Scientist: A loop phenylalanine stands out at this site on the target, a DUF2237 domain-containing protein from Dikarya.

The target sequence is: MSKSLNVFKQPLTLHSTTPLTGYLRTGYCEVPASDFGNHAIAAEVTEEFLDFTAKQGNDLRPIPGMKGGCKWCLCASRWLEAFEARERDPSGEKIVPKVWLSATNEKALGKVRLEDLRAFAVDGKE

The starting minibinder, of 93 residues, is: DDEEAEKIEKKIRKYIRKKRKEGVSKKELRKIFKLLKLVHENPDGLGQIKYKILKYKIVKEIKEKFPVKEYGDRADIIFAGLLLKAINKVLKE

In silico complex, binder last:
Amino acid sequence: MSKSLNVFKQPLTLHSTTPLTGYLRTGYCEVPASDFGNHAIAAEVTEEFLDFTAKQGNDLRPIPGMKGGCKWCLCASRWLEAFEARERDPSGEKIVPKVWLSATNEKALGKVRLEDLRAFAVDGKE
Amino acid sequence: DDEEAEKIEKKIRKYIRKKRKEGVSKKELRKIFKLLKLVHENPDGLGQIKYKILKYKIVKEIKEKFPVKEYGDRADIIFAGLLLKAINKVLKE
Repeated sequence: MSKSLNVFKQPLTLHSTTPLTGYLRTGYCEVPASDFGNHAIAAEVTEEFLDFTAKQGNDLRPIPGMKGGCKWCLCASRWLEAFEARERDPSGEKIVPKVWLSATNEKALGKVRLEDLRAFAVDGKE
Repeated sequence: DDEEAEKIEKKIRKYIRKKRKEGVSKKELRKIFKLLKLVHENPDGLGQIKYKILKYKIVKEIKEKFPVKEYGDRADIIFAGLLLKAINKVLKE
């Protein structure tokens, strides 16, 4: 169980153990002081995102089993790059990963607005 | 743990500044920074990239002088993150 809080100030929920994700590889999107990248965003990536972020210098495909549909704790700025590019990219909004707000660390909010995350949230009805 | 991590990062940063005065270039630090970002984003590929990073004498020295309190791959991830932060701050100077 994580002691970190999600974007609702509630206990951070597990994101994925298959693949085993998180900066510390605990399955939680924990963001300790050592986490330069702020891997706070509990995402489900798309093939379009993987192509997009690779072009930005963030190639995730070398991660074993990484493909569209995989859950992964993303660097907040990399999610934001995709979000900001969505209107000019040929693939449109498909480049923006879905997010699980209950599993997204509150530290994401230092970089990304909650309403922008809500627009792509799977669990935003809560 | 965050307090300890920040103390270690500060010690690393001071050591890098010392080595800058002794001749370690910003160009070399930028090369190390780029490799650390690859490890930081994909630690599962750690073996080959870690080996490349440890070829740099300053990285070996820092790892020996300022060990992190963790075990296995988690220690390497934390070390890479702290070193990345320290180098970034020195390069902004």

How do they meet?

Colleague: All the structures and binding changes here are computed predictions rather than measurements. That residue, target Phe36, touches binder Phe33 and His40 on helix 2, and Leu84, Lys85 and Asn88 on helix 5. Binder Asp2, on helix 1, hydrogen-bonds to the backbone of target Ala33, as does Lys85.

Scientist: What does p.Phe33Leu + p.Leu84Ile do to the binder?

Colleague: It scores far below the start. Both original side chains rest against target Phe36, and the mutant cannot be placed reliably. Losing a ring and shifting a branch may spoil that hydrophobic fit.

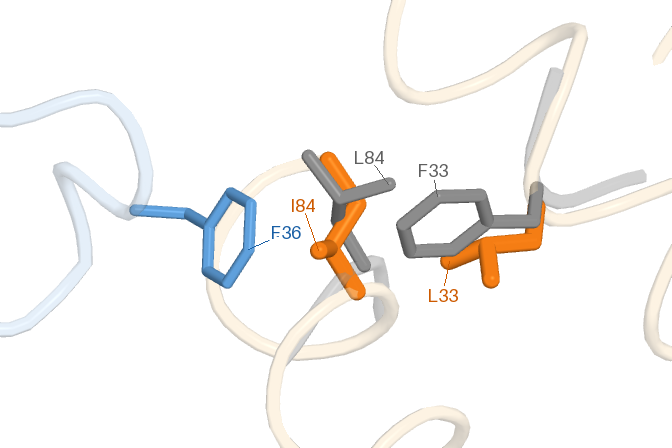
Binder p.Phe33Leu + p.Leu84Ile beside target Phe36, with old side chains gray, new ones orange and target residues blue. In every panel, a dashed line is a polar contact in that particular model; some don't hold up in repeat predictions, and the text doesn't count them.

Scientist: And p.Asp2Tyr + p.Phe33Thr + p.Lys37Asp + p.Lys85Ile?

Colleague: That is expected to hurt badly. Reversing the charge of helix 2's Lys37 could relieve repulsion from target Arg78, but the other replacements alter partners of target Ala33 and Phe36. With no dependable complex, the cause stays uncertain.

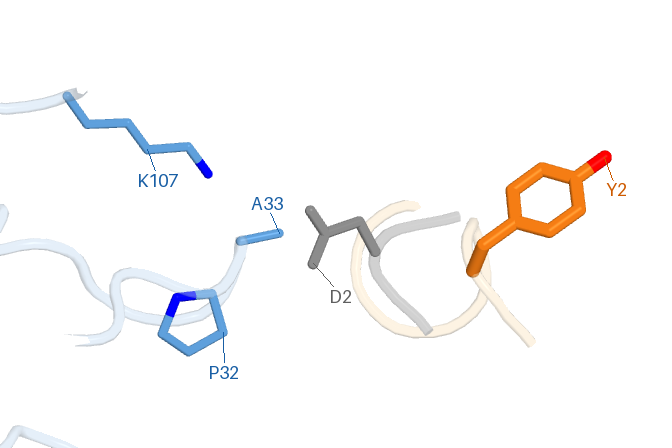
Binder p.Asp2Tyr, overlaid on the earlier complex, near target Pro32, Ala33 and Lys107.

Scientist: What about p.Pro43Gln + p.Lys89Glu?

Colleague: It scores above the start and becomes the working design. In the loop after helix 2, Pro43 simply leans on target Arg25. Glutamine hydrogen-bonds to that arginine through backbone and side chain, bonds to target Cys73's backbone and touches target His39. Binder Glu41 also gains contacts with target His39 and Cys75. Position 89, on helix 5, has no lasting partner, so glutamine is the likelier cause.

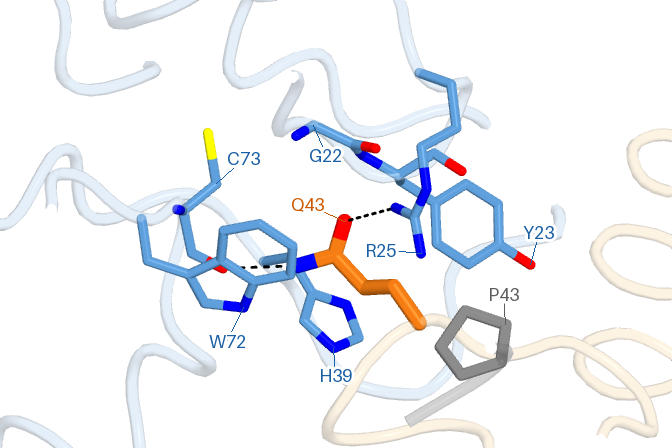
Binder p.Pro43Gln near target Arg25, His39 and Cys73, with the old binder overlaid on the new complex.

Scientist: How does p.Glu41Asn + p.Gln43Pro + p.Arg74Lys + p.Asn88Lys compare?

Colleague: It scores far below the working design. Helix 2 loses Glu41's salt bridge to target Arg78, and proline, unable to donate hydrogen bonds, gives up Gln43's network. The new helix 5 lysines roughly preserve the earlier contacts.

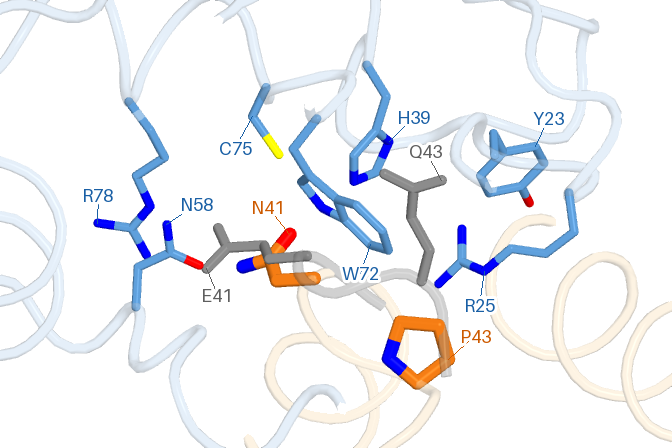
Binder p.Glu41Asn + p.Gln43Pro near target Arg25, His39 and Arg78.

Scientist: And p.Glu41Arg + p.Ile78Ser?

Colleague: This pair is expected to hurt greatly, and its placement is unresolved. Arginine puts a positive charge where glutamate pairs with target Arg78, suggesting repulsion. Helix 5's Ile78 only grazes the target, though its replacement may contribute.

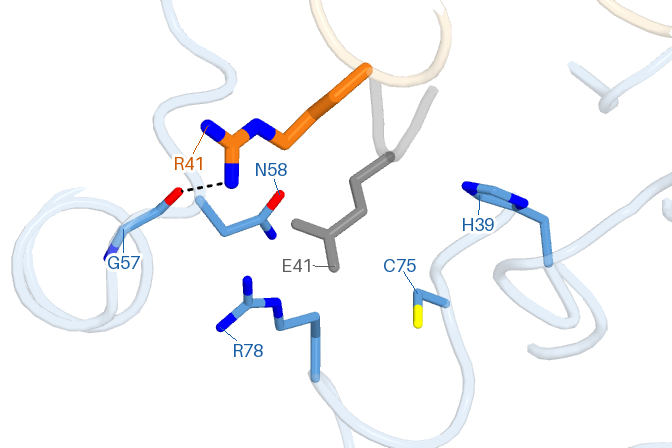
Binder p.Glu41Arg near target His39, Cys75 and Arg78.

Scientist: What happens with p.Asn42Ser + p.Gln43Tyr + p.Gly45Met?

Colleague: The mutant scores below the working design. Tyrosine lies against target Arg25 without glutamine's hydrogen bonds, and binder Phe33 loses target Phe36. Binder Ser42 makes only a glancing contact, and the loop's Met45 no steady one.

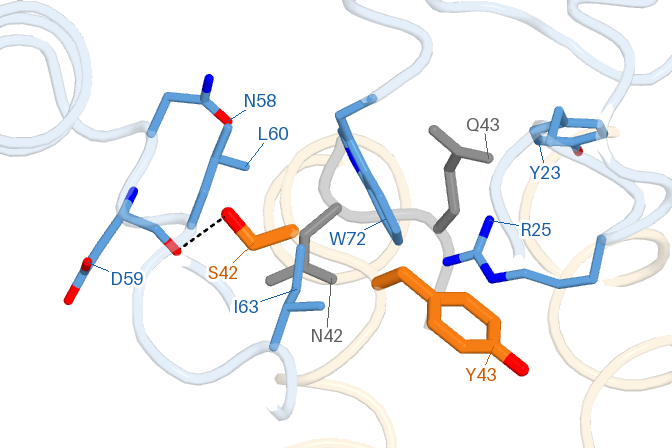
Binder p.Asn42Ser + p.Gln43Tyr near target Arg25, Asn58 and Ile63.

Scientist: And with p.His40Gln + p.Gln43Tyr + p.Ala75Gly + p.Asn88Phe?

Colleague: Those are expected to hurt. Binder Gln40 keeps some of histidine's hydrogen bonds but loses target Asp35 and Gly37, while Tyr43 again trades polar bonds for packing. On helix 5, Phe88 still meets target Phe36, and position 75 remains without a partner.

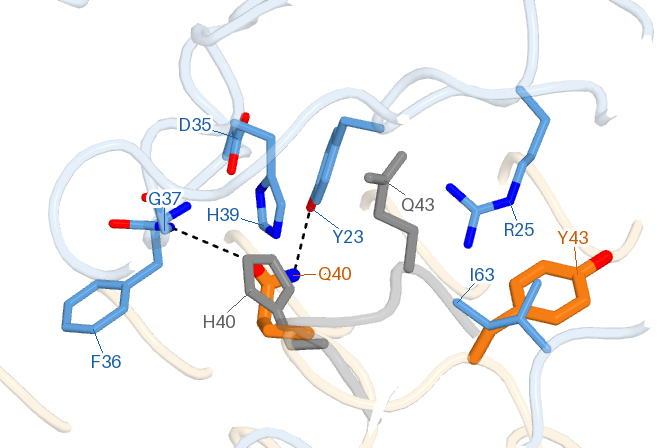
Binder p.His40Gln + p.Gln43Tyr near target Tyr23, Arg25 and Phe36.

Scientist: How about p.Glu41Gly + p.Ile78Gln + p.Lys85Ser?

Colleague: It scores far below the working design, with no trustworthy arrangement on the target. Glycine removes the carboxylate facing target Arg78 and may loosen the helix. Serine is probably too short to copy lysine's reach to target Ala33 and Phe36.

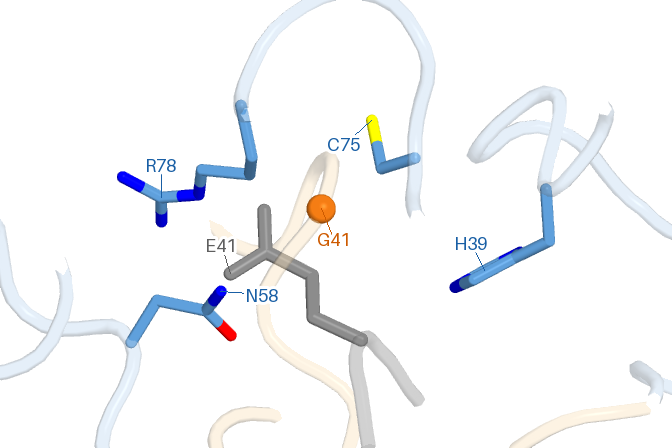
Binder p.Glu41Gly near target His39, Cys75 and Arg78.

Scientist: What of p.His40Gln + p.Glu41Phe + p.Gln43Val + p.Gly81Met?

Colleague: Together they are expected to hurt severely. Nonpolar side chains at 41 and 43 cannot keep the salt bridge to target Arg78 or the bonds to target Arg25. Helix 5's Met81 reaches target Phe36, but binder Phe33 and Asn88 lose it, perhaps through crowding.

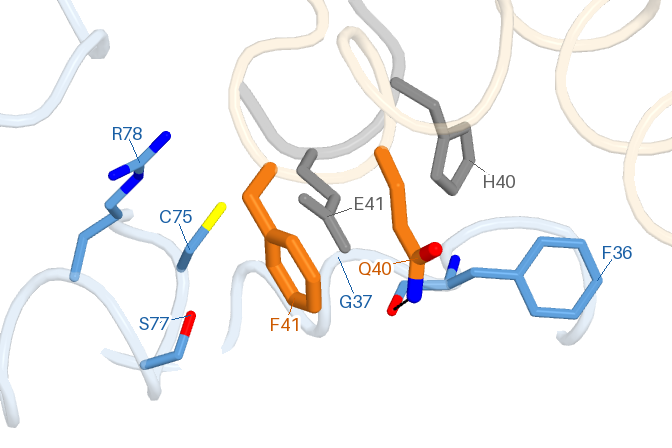
Binder p.His40Gln + p.Glu41Phe near target Phe36 and Arg78, with the old binder overlaid on the new complex.

Scientist: And p.Glu41Asn + p.Gln43Ile?

Colleague: That scores below the working design. Asparagine hydrogen-bonds to target Asn58 and isoleucine meets target Pro62, but these apparently fail to make up for the lost links to target Arg78, Arg25 and His39.

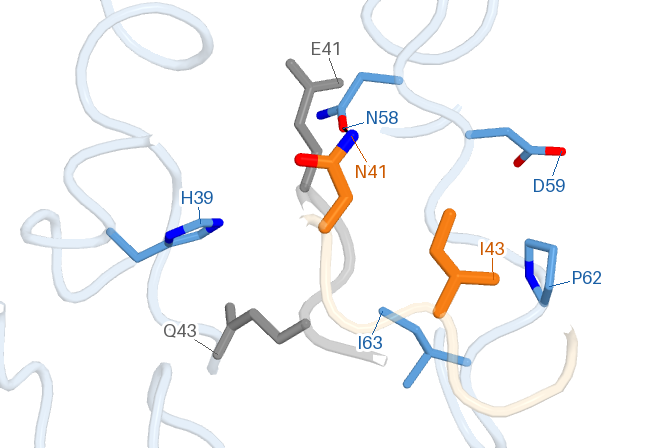
Binder p.Glu41Asn + p.Gln43Ile near target Asn58 and Pro62, with the old binder overlaid on the new complex.

Scientist: What does p.Lys34Asn + p.Arg74Lys do?

Colleague: It is expected to hurt. Position 34, on helix 2, has no stable target contact either way, and both residues at 74 merely brush target Leu24. The contacts don't explain this result.

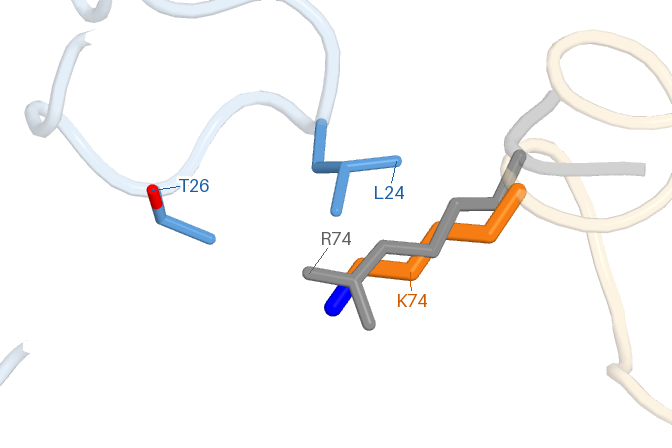
Binder p.Arg74Lys near target Leu24 and Thr26.

Scientist: And p.Phe33Met + p.Arg74Phe?

Colleague: This mutant scores far below the working design and has no reliable placement. Flexible methionine may support target Phe36 less well than a flat ring, but losing the charge at binder position 74 could also matter.

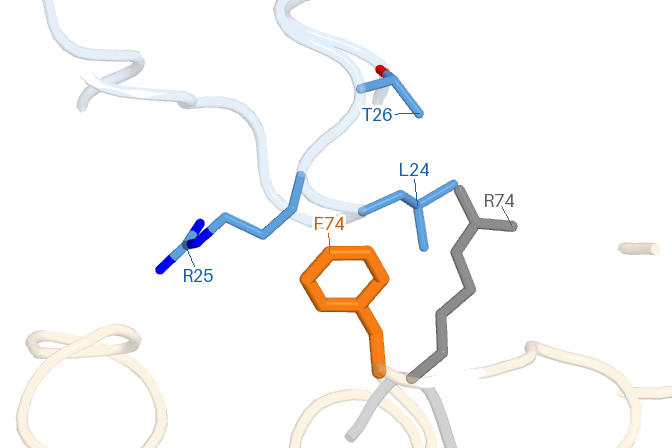
Binder p.Arg74Phe near target Leu24, Arg25 and Thr26.

Scientist: How does p.Glu6Lys + p.Lys27Glu + p.Leu38Gln + p.Gln43Pro fare?

Colleague: It is expected to hurt considerably. Helix 1's Lys6 settles against target Ala33, but neither new helix 2 residue holds the target. Proline again removes Gln43's hydrogen bonds, and binder Glu41 loses target His39 and Cys75, suggesting that the loop helps position its neighbours.

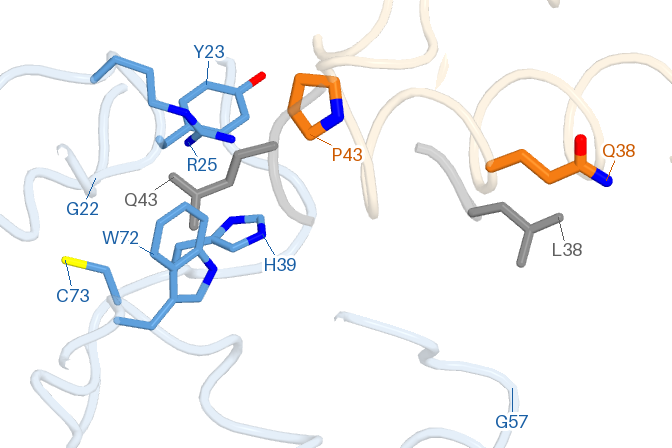
Binder p.Leu38Gln + p.Gln43Pro near target Arg25, His39 and Gly57.

Scientist: And p.Asp2Glu + p.Asn42Ser + p.Gln43Tyr?

Colleague: It scores far below the working design. Glutamate keeps the bond to target Ala33, and tyrosine here hydrogen-bonds to target Arg25 and Tyr23. However, binder His40 and Glu41 lose their backbone bonds to target His39, so the bulky ring may displace that segment.

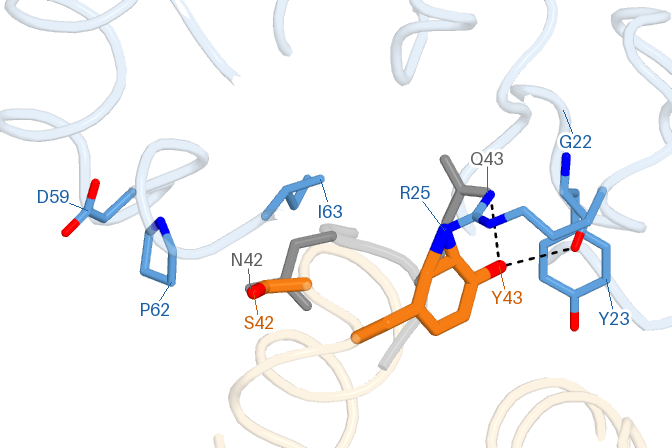
Binder p.Asn42Ser + p.Gln43Tyr near target Tyr23, Arg25 and Ile63, with the old binder overlaid on the new complex.

Scientist: What about p.Asn42Ser + p.Asp44Tyr + p.Ile87Leu?

Colleague: This set is expected to help, and all three replacements enter the working design. The loop's Asp44 only skims target Arg25, whereas tyrosine rests on target Pro62, and aromatic rings pair well with proline. That may explain the gain, since binder Ser42 touches the target only lightly and helix 5's Leu87 has no steady contact.

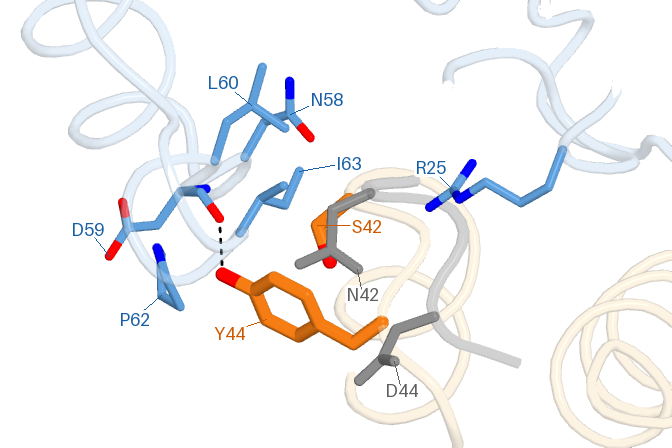
Binder p.Asn42Ser + p.Asp44Tyr near target Arg25, Asn58 and Pro62.

Scientist: And p.Asp2Pro + p.Ala5Ile + p.Arg74Lys + p.Leu84Ala?

Colleague: That scores far below the new working design. Proline forfeits the bond to target Ala33, although binder Ile5 now touches that residue. Binder Arg74 by this stage bonds to target Tyr23's backbone, while lysine just lies against target Leu24. Binder Ala84 still meets target Phe36, but His40 loses hydrogen bonds to target Asp35, Phe36 and Gly37. Any of these losses could contribute.

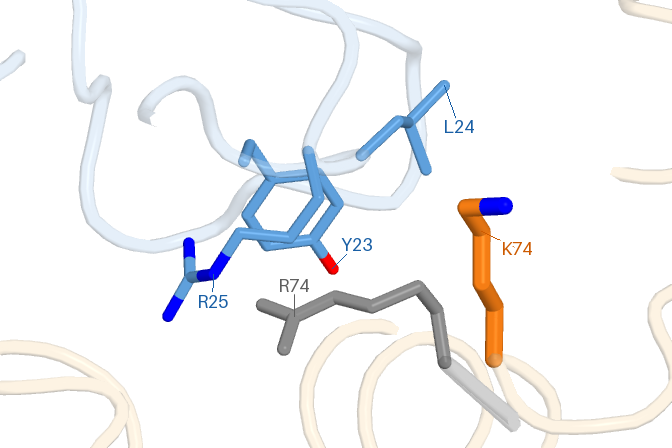
Binder p.Arg74Lys near target Tyr23, Leu24 and Arg25.

Scientist: What comes of p.Asp2Val + p.Leu38His + p.His40Thr + p.Gln43Glu?

Colleague: They are expected to hurt sharply, and no convincing complex emerges. Threonine probably cannot fill histidine's place among target Tyr23, Asp35, Phe36 and His39, and valine's side chain cannot hydrogen-bond to target Ala33. Glutamate might suit target Arg25, but its own effect is hidden.

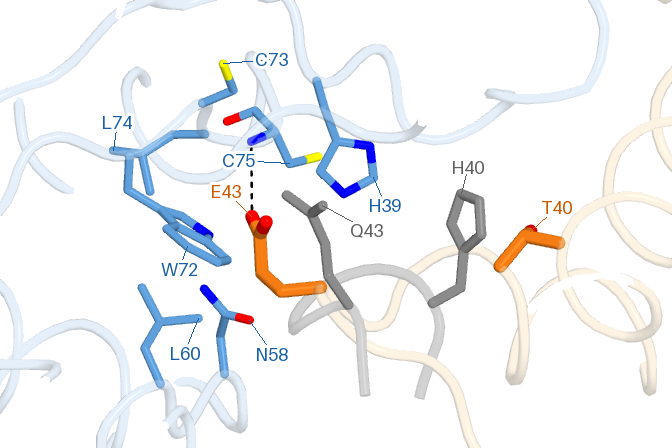
Binder p.His40Thr + p.Gln43Glu near target His39, Trp72 and Cys73.

Scientist: And p.Glu6Lys + p.Tyr44Ala + p.Lys57Ser + p.Lys85Tyr?

Colleague: It scores above the working design and replaces it. Binder Tyr85 gives up lysine's bond to target Ala33 but lies against target Ser34 and Phe36, plausibly a better fit for a ring. Binder Lys6 meets target Ala33, and Leu38 closes onto target Gly57. Alanine at 44 still touches target Pro62, so that contact needs no ring. Position 57, on helix 4, has no lasting partner. No single replacement can take the credit.

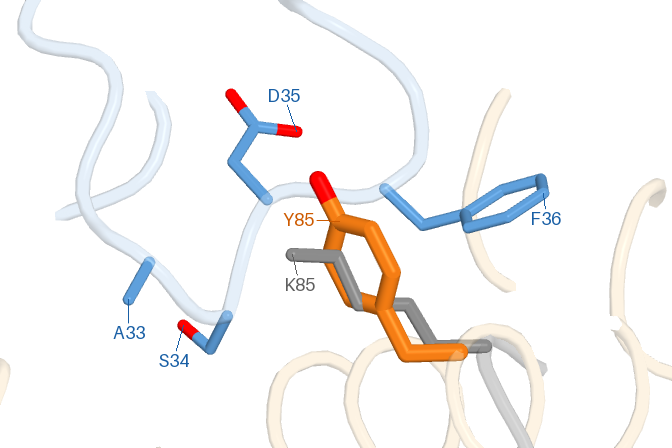
Binder p.Lys85Tyr near target Ala33, Ser34 and Phe36.

Scientist: How about p.Phe33Ile + p.Ala44Leu + p.Leu84Phe + p.Tyr85Phe?

Colleague: That is expected to hurt greatly, leaving the binder's placement uncertain. It reshapes the pocket around target Phe36 and enlarges the side chain facing target Pro62. Every new residue is hydrophobic, which suggests that shape matters too.

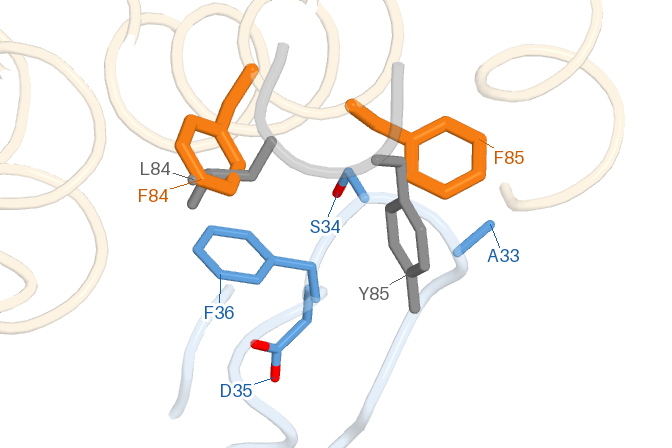
Binder p.Leu84Phe + p.Tyr85Phe near target Ser34 and Phe36.

Scientist: Which design comes out best overall?

Colleague: The one carrying p.Glu6Lys + p.Asn42Ser + p.Pro43Gln + p.Asp44Ala + p.Lys57Ser + p.Lys85Tyr + p.Ile87Leu + p.Lys89Glu. It scores far above the start, with a confidently predicted interface.

Its sequence is: DDEEAKKIEKKIRKYIRKKRKEGVSKKELRKIFKLLKLVHESQAGLGQIKYKILKYSIVKEIKEKFPVKEYGDRADIIFAGLLLYALNEVLKE

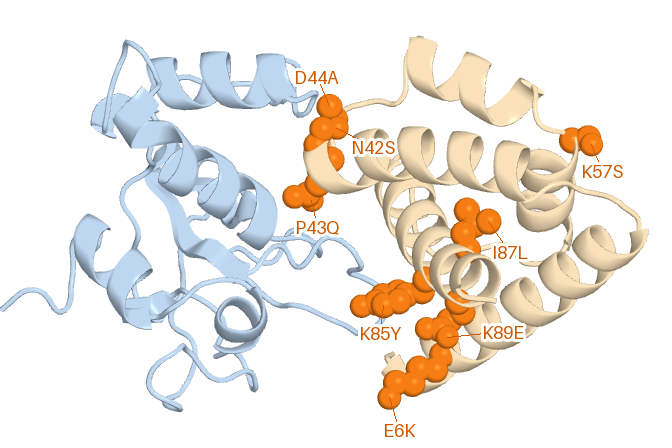
The final complex, with the target pale blue, the binder pale orange and side chains that differ from the start as orange spheres.

Scientist: So what does this target want from a binder?

Colleague: The replacements come in groups, so individual preferences are inferences. The predictions favor enclosing target Phe36 with aromatic Phe33 and Tyr85, aliphatic Leu84 and polar Asn88. Beside that pocket, they favor a polar stretch of binder: histidine at 40 to bond with target Asp35 and the nearby backbone, glutamate at 41 for target Arg78, and glutamine at 43 for target Arg25. At the edges, they favor Asp2 against target Ala33, Arg74 by target Tyr23, and an uncharged residue at 44 against target Pro62.

They disfavor removing the ring at binder position 33, replacing His40, neutralizing or reversing Glu41, swapping Arg74 even for lysine, and putting proline, tyrosine or a branched hydrophobic residue at 43.